# Editing an antibody Fv against a FeoA domain-containing protein

A helical tyrosine, flanked by two glycines, marks the site this antibody Fv faces on the ferrous iron transporter FeoA domain-containing protein of Pyrodictium occultum. All structures and binding outcomes here are computed; none has been measured.

Target sequence: MVDEILRRPDPSGRYVIVVRRTSTSWEELKKLLKGYGLEVEEAGDVVILRTRSRRIAREVALQALKMGILDSG

Starting Fv: VH: QVQLVQSGAEVKKTGSSVKVSCKASGYIFKYLYIHWVRQAPGQALEWMGHFYPLDDESKYNDKFKGRVTLTVDRSMSTAYMELSSLRSEDTAMYYCKTEILVFDYWGQGTMVTVSS VL: DIVMTQSPDSLAVSLGERATINCKSSQSLINENSGISMLTWYQQKPGQPPKLLIYWASTRASGVPDRFSGSGSGTDFTLTISSLQAEDVAVYYCQNNLTDVLTFGQGTKVEIK

Predicted starting complex, target first:
């Protein structure tokens, strides 16, 4: 599941993680991510996270999955 | 939550090899980026290398070039560090460690004593 | 590789007094996307693995008393223990956390005077 999300980066070389935007769980995740410099795009009910680091992208996705906010499509 | 449990202390002769194990739990093993760090008595921490099971990717500190081999056994969720051609200066505490985002986890350490 | 240099090598401080440990990296530790310096401090007591104290140069890890503080940015960093306690006798290490090659300072031994 996480491997499918991270199989291919976008054309600019960035891995994309989509999370559901909840008032509590996203705010908690955001604090854990501050130092890693992910690009953050808030788009209605979701937040789109981008990074060139496959490792960081995977760890973020697994954390979001554990928190119940990973948007697996 | 993540636990790293290492194998027991070893006493070895110069010229032999040692293989230290690090059994992981509490996370999907193939996603654990496992570092090995050693510390000679009274000395600083010294990074030896890392292994990433998902990609079979390894990287080594050039100081140990040719003497360190990092491997894993995925079925046992266990990482291994093998150091060959042991010298007395290889006497040290050997640690495995990983980090997941801001979360930091160390094994308890494995003392390796090398004597002639 | 990023070289980490600590000073002093050892420090004797009276109980309740301030201890100050410096760390310098050979290259900037700033993550360009966040502006945050990726510098970690560890505390290590005899017979134990290192314990995470500070990450991102100035953020205390969970459970770390507020007498521990980290400051600095880029290449120059400081760990401060504002009022030394007996349980703070340990060796302190800074570590580069910008790259996947872990490099550590040589350590600073803190003792009670």
């Amino acid at each position: 599941m996480v491997d499918e999300i991270l199989r291919r980066p976008d054309p600019s070389g960035r891995y994309v993680i989509v999370v559901r935007r909840t008032s509590t769980s996203w705010e908690e995740l955001k604090k854990l991510l501050k130092g890693y410099g992910l690009e953050v795009e808030e788009a209605g009910d979701v937040v789109i996270l981008r990074t060139r680091s496959r490792r960081i992208a995977r760890e973020v996705a697994l954390q979001a999955l554990k928190m119940g906010i990973l948007d697996s499509g | 939550q993540v636990q790293l449990v290492q194998s027991g202390a070893e006493v070895k002769k110069t010229g032999s090899s040692v293989k230290v194990s690090c059994k992981a739990s509490g996370y999907i093993f193939k996603y654990l980026y496992i570092h090995w760090v050693r510390q000679a008595p009274g000395q600083a921490l010294e990074w030896m290398g890392h292994f990433y099971p998902l990609d079979d990717e390894s990287k080594y500190n050039d100081k140990f070039k040719g003497r360190v081999t990092l491997t894993v056994d995925r079925s046992m969720s266990t990482a291994y560090m093998e150091l060959s051609s042991l010298r007395s200066e290889d006497t040290a505490m050997y640690y495995c460690k990983t980090e997941i985002l801001v979360f930091d986890y160390w094994g308890q350490g494995t003392m390796v004593t090398v004597s002639s | 590789d990023i070289v980490m240099t600590q000073s002093p090598d050892s420090l004797a401080v009276s109980l309740g007094e301030r201890a100050t440990i410096n760390c310098k990296s050979s290259q900037s530790l700033i993550n360009e996307n966040s502006g945050i310096s990726m510098l970690t401090w560890y505390q290590q007591k005899p017979g134990q693995p290192p314990k995470l104290l500070i990450y991102w140069a100035s953020t205390r890890a969970s459970g770390v008393p507020d007498r521990f503080s980290g400051s600095g940015s880029g290449t120059d960093f400081t760990l401060t223990i504002s009022s030394l306690q007996a349980e703070d006798v340990a060796v302190y290490y800074c570590q580069n956390n910008l790259t996947d090659v872990l490099t550590f300072g040589q350590g600073t031994k803190v003792e009670i005077k």

Numbering runs sequentially along each chain, not by an antibody scheme. Binder residues are marked heavy-chain or light-chain; unmarked residues belong to the target.

At the start, light-chain CDR-L1 and CDR-L2 surround the stretch from K34 to G37, while heavy-chain CDR-H3 reaches Y36, E59 and Q63. Heavy-chain K30 and D55 form salt bridges with D3 and R54, respectively. Each trial edits the current lead, the best design so far, and is compared with it.

## Trial 1: light-chain S34N

Light-chain S34N is predicted to destabilize the complex severely. The original serine, in CDR-L1, rests against G35 and hydrogen-bonds to its backbone. With asparagine, no reliable binding geometry emerges, so new contacts cannot be described. A larger side chain may not fit so near the target backbone. The starting design remains the current lead.

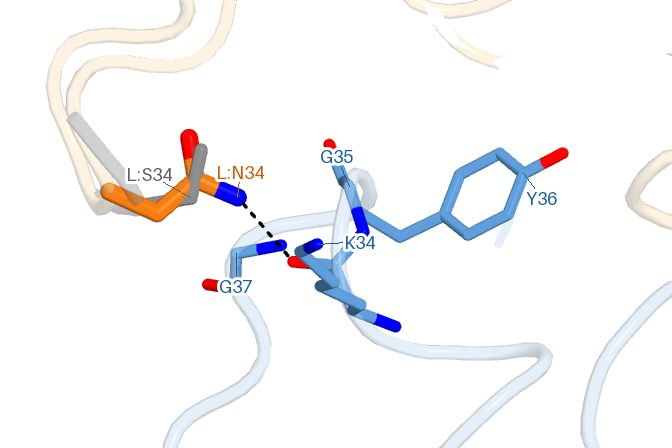
Light-chain S34N near K34, G35, Y36 and G37, with the old side chain gray, the new one orange and target residues blue. These views use one predicted model apiece and draw its polar contacts as dashes; the text counts only contacts that most of the models share.

## Trial 2: heavy-chain Y27N

With heavy-chain Y27N, predicted binding is stronger. The CDR-H1 tyrosine lies against L62, whereas asparagine makes no lasting target contact and neighboring heavy-chain I28 meets L62 instead. Heavy-chain V102 loses its backbone hydrogen bond to Y36. Removing the ring may let the loop present a better-fitting hydrophobic partner to L62. This variant becomes the current lead.

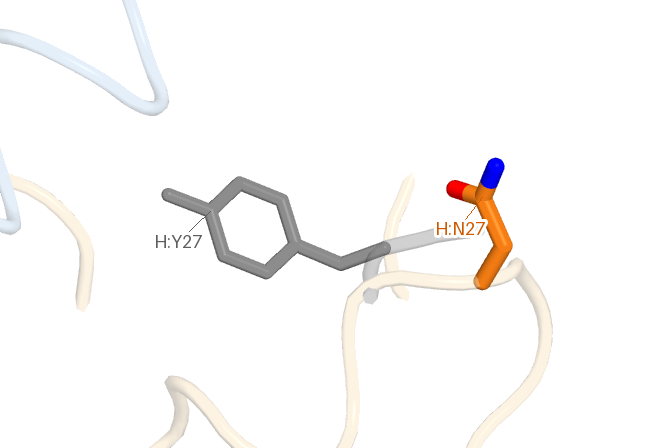
Heavy-chain Y27N, with the old binder laid onto the new pose and no target residue near enough to draw.

## Trial 3: heavy-chain D55G and L101P

Heavy-chain D55G and L101P together are expected to hurt binding badly, and the variant's pose is too uncertain to interpret. Glycine removes the CDR-H2 carboxylate that pairs with R54. Proline replaces a CDR-H3 leucine nestled among L33, Y36, E59, V60 and Q63, and lacks the amide hydrogen that could support its backbone bond to E59. Either change could be responsible, and neither is kept.

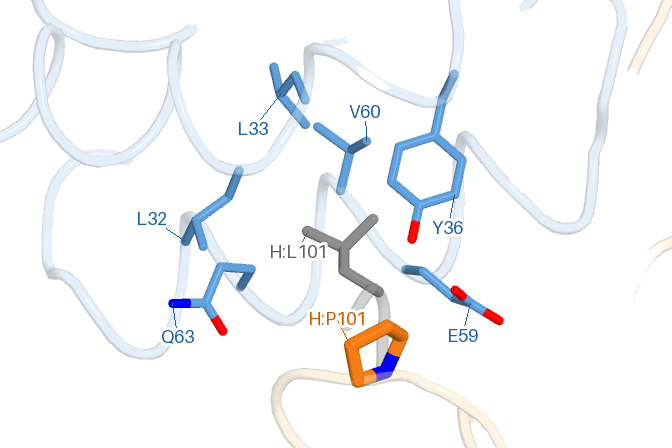
Heavy-chain L101P, laid onto the earlier design's pose, with L32, L33, Y36, E59, V60 and Q63.

## Trial 4: heavy-chain Y33D and Y52L

The pairing of heavy-chain Y33D and Y52L is predicted to stabilize the complex. Both tyrosines lean on R58. Afterward, the CDR-H2 leucine keeps that contact, while the CDR-H1 aspartate only grazes the arginine. Heavy-chain Y31 loses its packing against R58, but heavy-chain I100 gains Q63 and heavy-chain Y105 hydrogen-bonds to K66. Less bulk around R58 may allow better seating, though the edits' contributions cannot be separated. Both enter the current lead.

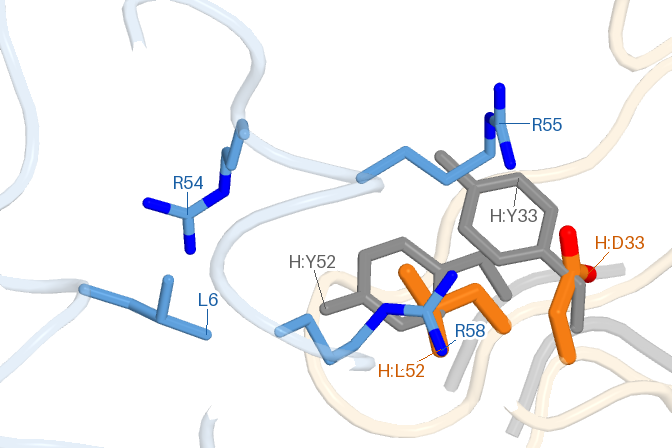
Heavy-chain Y52L and Y33D with L6, R54, R55 and R58.

## Trial 5: heavy-chain N27Y and L52F

Predicted binding is far weaker with heavy-chain N27Y and L52F. The restored tyrosine returns to L62, and phenylalanine touches R58 as leucine does. Heavy-chain I28 loses L62, and heavy-chain I100 loses both L62 and Q63. This fits the idea that the tyrosine displaces better packing, although the phenylalanine may contribute. The current lead stands.

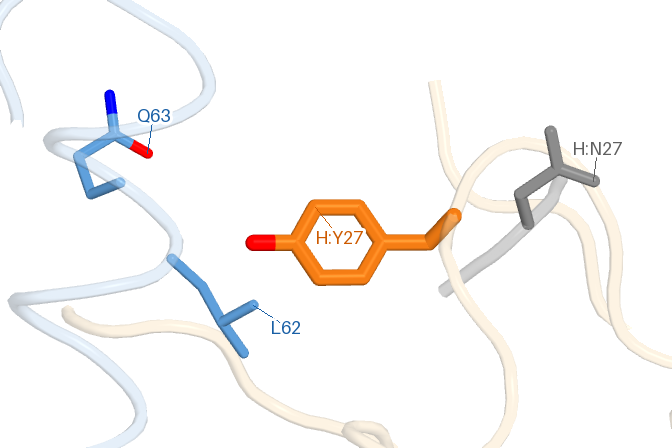
Heavy-chain N27Y beside L62 and Q63, with the old binder laid onto the new pose.

## Trial 6: heavy-chain L101Y and light-chain S34I

Combining heavy-chain L101Y with light-chain S34I is predicted to destabilize the complex greatly. The tyrosine reaches L32 and L33, hydrogen-bonding to the L32 backbone, but gives up the leucine's contacts with Y36 and Q63. The isoleucine loses the serine's bond to G35 and meets I56 instead. Light-chain N33 leaves G37, light-chain I36 shifts from K34 and G35 to Y36, and heavy-chain E99 approaches the like-charged E59. The added bulk seems to shift the interface, and both edits are dropped.

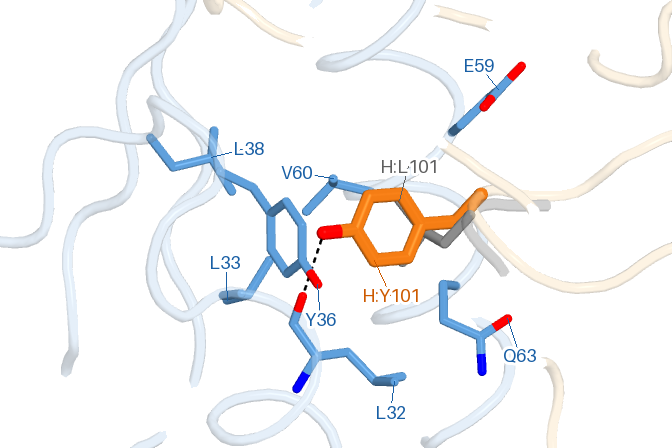
Heavy-chain L101Y among L32, L33, Y36, L38, E59, V60 and Q63.

## Trial 7: heavy-chain L54I

Heavy-chain L54I leaves predicted binding essentially unchanged. The CDR-H2 leucine only brushes D3, L6, R54 and R58, while isoleucine settles against D3. A swap between similar hydrophobic side chains plausibly matters little at such a loose contact. The current lead keeps leucine.

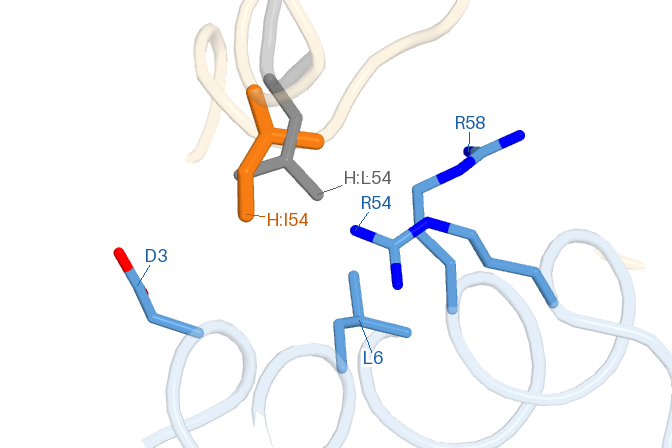
Heavy-chain L54I with D3, L6, R54 and R58.

## Trial 8: light-chain I36A

Light-chain I36A is expected to hurt binding. In CDR-L1, isoleucine covers K34 and G35, but alanine reaches only G35. The longer side chain probably helps by burying nonpolar surface at K34, so isoleucine stays.

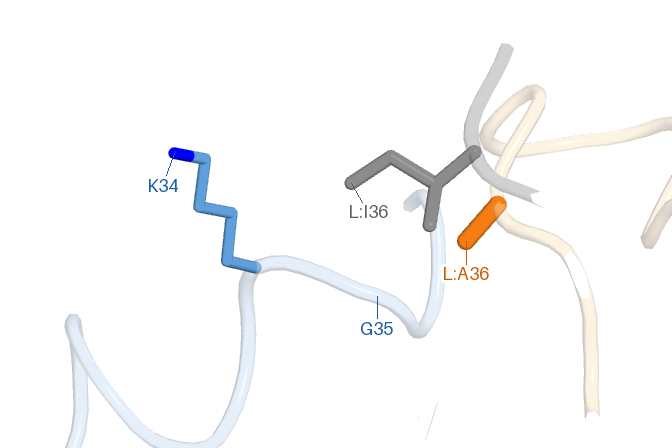
Light-chain I36A next to K34 and G35.

## Trial 9: heavy-chain L52F and L101I

The variant with heavy-chain L52F and L101I scores far below the current lead in predicted binding. Phenylalanine maintains the R58 contact. Isoleucine preserves the backbone bonds to Y36 and E59, trading V60 for L32 and L33, while light-chain W56 loses Y36. Branching nearer the backbone may disturb the fit around Y36, but these modest contact changes do not fully explain so large a drop. Neither edit is retained.

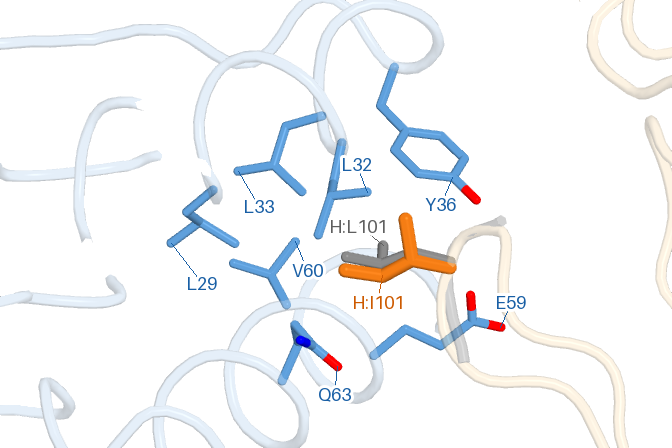
Heavy-chain L101I among L29, L32, L33, Y36, E59, V60 and Q63.

## Trial 10: heavy-chain L52F and L54G

With heavy-chain L52F and L54G, predicted binding is weaker. Phenylalanine again takes the leucine's place against R58, and glycine forfeits the light contacts of heavy-chain L54. The contacts reveal little; a bulkier ring or a more flexible CDR-H2 could be the cause. The current lead is unchanged.

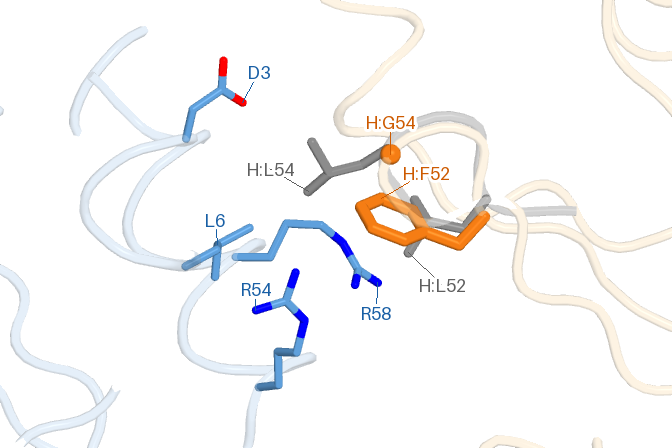
Heavy-chain L54G and L52F with D3, L6, R54 and R58.

## Trial 11: heavy-chain L101R and light-chain I36V

Heavy-chain L101R with light-chain I36V is expected to hurt binding severely. Arginine forms a salt bridge with E59 and a hydrogen bond with Y36, but sits near the positive R55 and abandons the leucine's V60 and Q63 contacts. Valine, like alanine, misses K34. Heavy-chain I100 also loses L62 and Q63, and heavy-chain F103 loses L32. The new polar interactions apparently cannot repay the lost packing, and both edits are set aside.

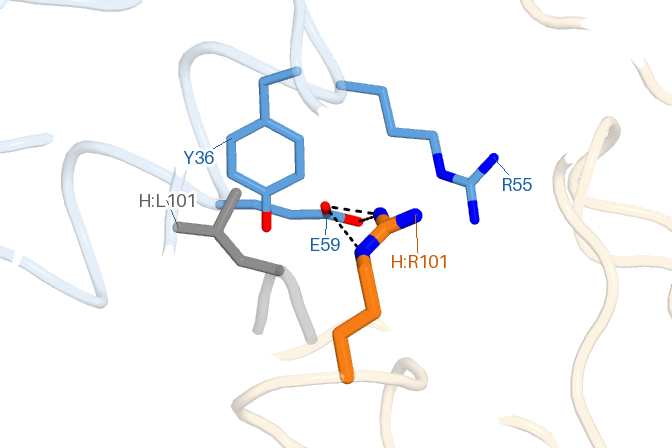
Heavy-chain L101R with Y36, R55 and E59, the old binder laid onto the new pose.

## Trial 12: heavy-chain Y31W and I100V

Together, heavy-chain Y31W and I100V are predicted to destabilize the complex substantially. Tryptophan still touches V2, D3 and L62 but lacks the tyrosine's hydrogen bond to D3. Valine contacts E59 instead of L62 and Q63. Heavy-chain I28, L52 and Y105 lose their respective contacts with L62, R58 and K66. Gains elsewhere, including a salt bridge from heavy-chain D33 to R58, appear insufficient to compensate. The current lead stands.

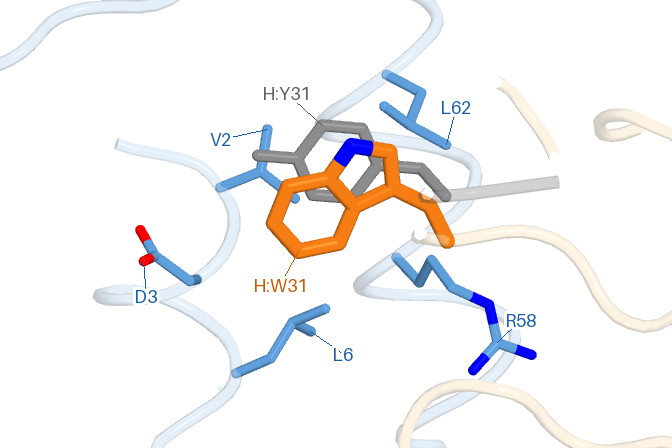
Heavy-chain Y31W with V2, D3, L6, R58 and L62.

## Trial 13: heavy-chain Y105F

Predicted binding holds about level with heavy-chain Y105F. Without the hydroxyl, this CDR-H3 residue loses its hydrogen bond to K66 and merely skims the lysine, while heavy-chain V102 gains packing against Y36. The bond may be worth little, or the new contact may offset its loss. Tyrosine is kept.

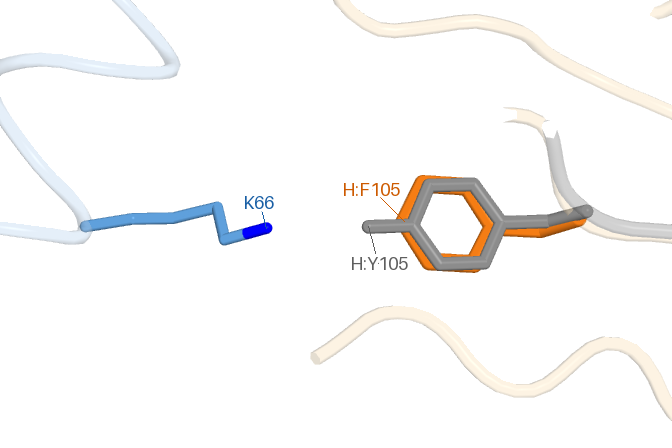
Heavy-chain Y105F beside K66.

## Trial 14: heavy-chain Y31H

Heavy-chain Y31H scores below the current lead in predicted binding. Histidine retains V2, L62 and the backbone bond to R58, but neither touches nor hydrogen-bonds to D3. Since tryptophan also loses that hydrogen bond, the reach of the tyrosine hydroxyl probably matters. The edit is not adopted.

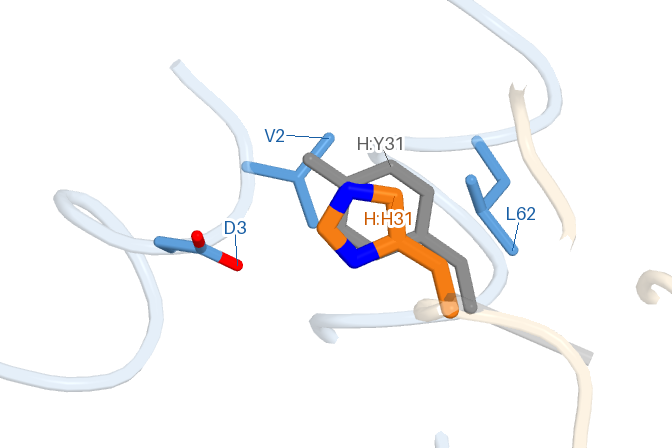
Heavy-chain Y31H with V2, D3 and L62.

## Trial 15: heavy-chain F103L and light-chain L98F

Heavy-chain F103L with light-chain L98F makes little difference to predicted binding. The new CDR-H3 leucine keeps L32 but loses Q63, and in CDR-L3 either side chain only grazes R55. Both positions seem tolerant of these hydrophobic swaps, unless their effects cancel. The current lead stays.

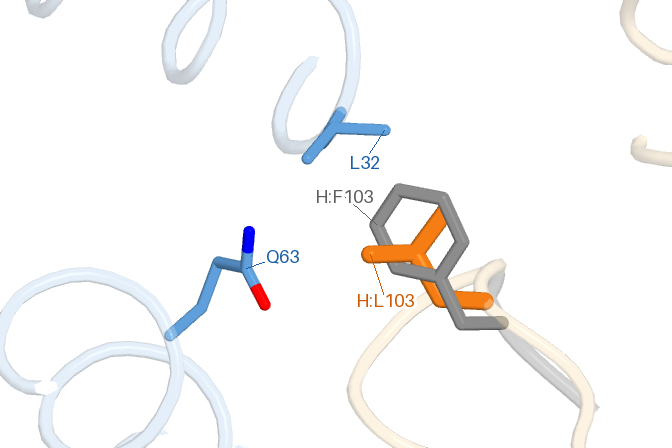
Heavy-chain F103L with L32 and Q63.

## The final design

The overall best design comes from trial 4 and carries heavy-chain Y27N, Y33D and Y52L. Its predicted binding is far stronger than that of the start, and its interface is modelled with confidence.

Final Fv: VH: QVQLVQSGAEVKKTGSSVKVSCKASGNIFKYLDIHWVRQAPGQALEWMGHFLPLDDESKYNDKFKGRVTLTVDRSMSTAYMELSSLRSEDTAMYYCKTEILVFDYWGQGTMVTVSS VL: DIVMTQSPDSLAVSLGERATINCKSSQSLINENSGISMLTWYQQKPGQPPKLLIYWASTRASGVPDRFSGSGSGTDFTLTISSLQAEDVAVYYCQNNLTDVLTFGQGTKVEIK

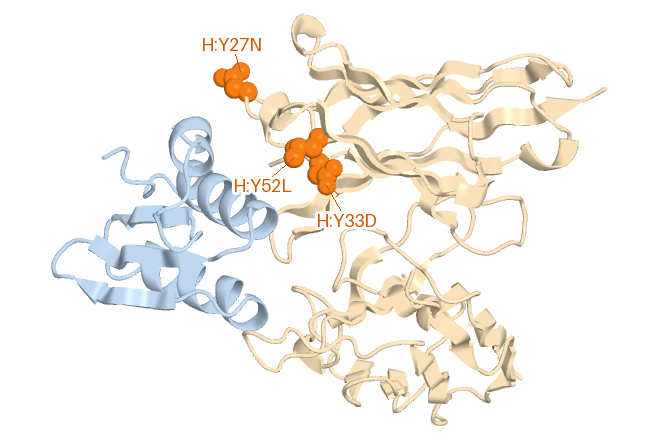
The whole final complex, with the target pale blue, the binder pale orange and side chains that differ from the start as orange spheres.

## What this target wants from a binder

Around K34 to G37, the predictions favor a small hydrogen-bonding serine at light-chain 34 and an isoleucine long enough to reach K34 at light-chain 36, with light-chain M38 and W56 against Y36. Between Y36, E59, V60 and Q63, they favor leucine at heavy-chain 101. Every variant replacing it scores far lower, although each carries a second edit.

At L62, the favored designs use heavy-chain I28 and I100, with asparagine rather than tyrosine at heavy-chain 27. Heavy-chain Y31 supplies a hydroxyl to D3, and heavy-chain K30 and D55 retain salt bridges whose individual value is untested. Near R58, heavy-chain D33 and L52 are favored as a pair over two tyrosines. Conservative changes appear tolerated at heavy-chain 54, 103 and 105 and light-chain 98.

The predictions argue against enlarging light-chain S34, shortening light-chain I36, giving up the heavy-chain Y31 bond to D3, or trading CDR-H3 packing for a new salt bridge. They also disfavor every combination tried with phenylalanine at heavy-chain 52, though that edit is never tested alone.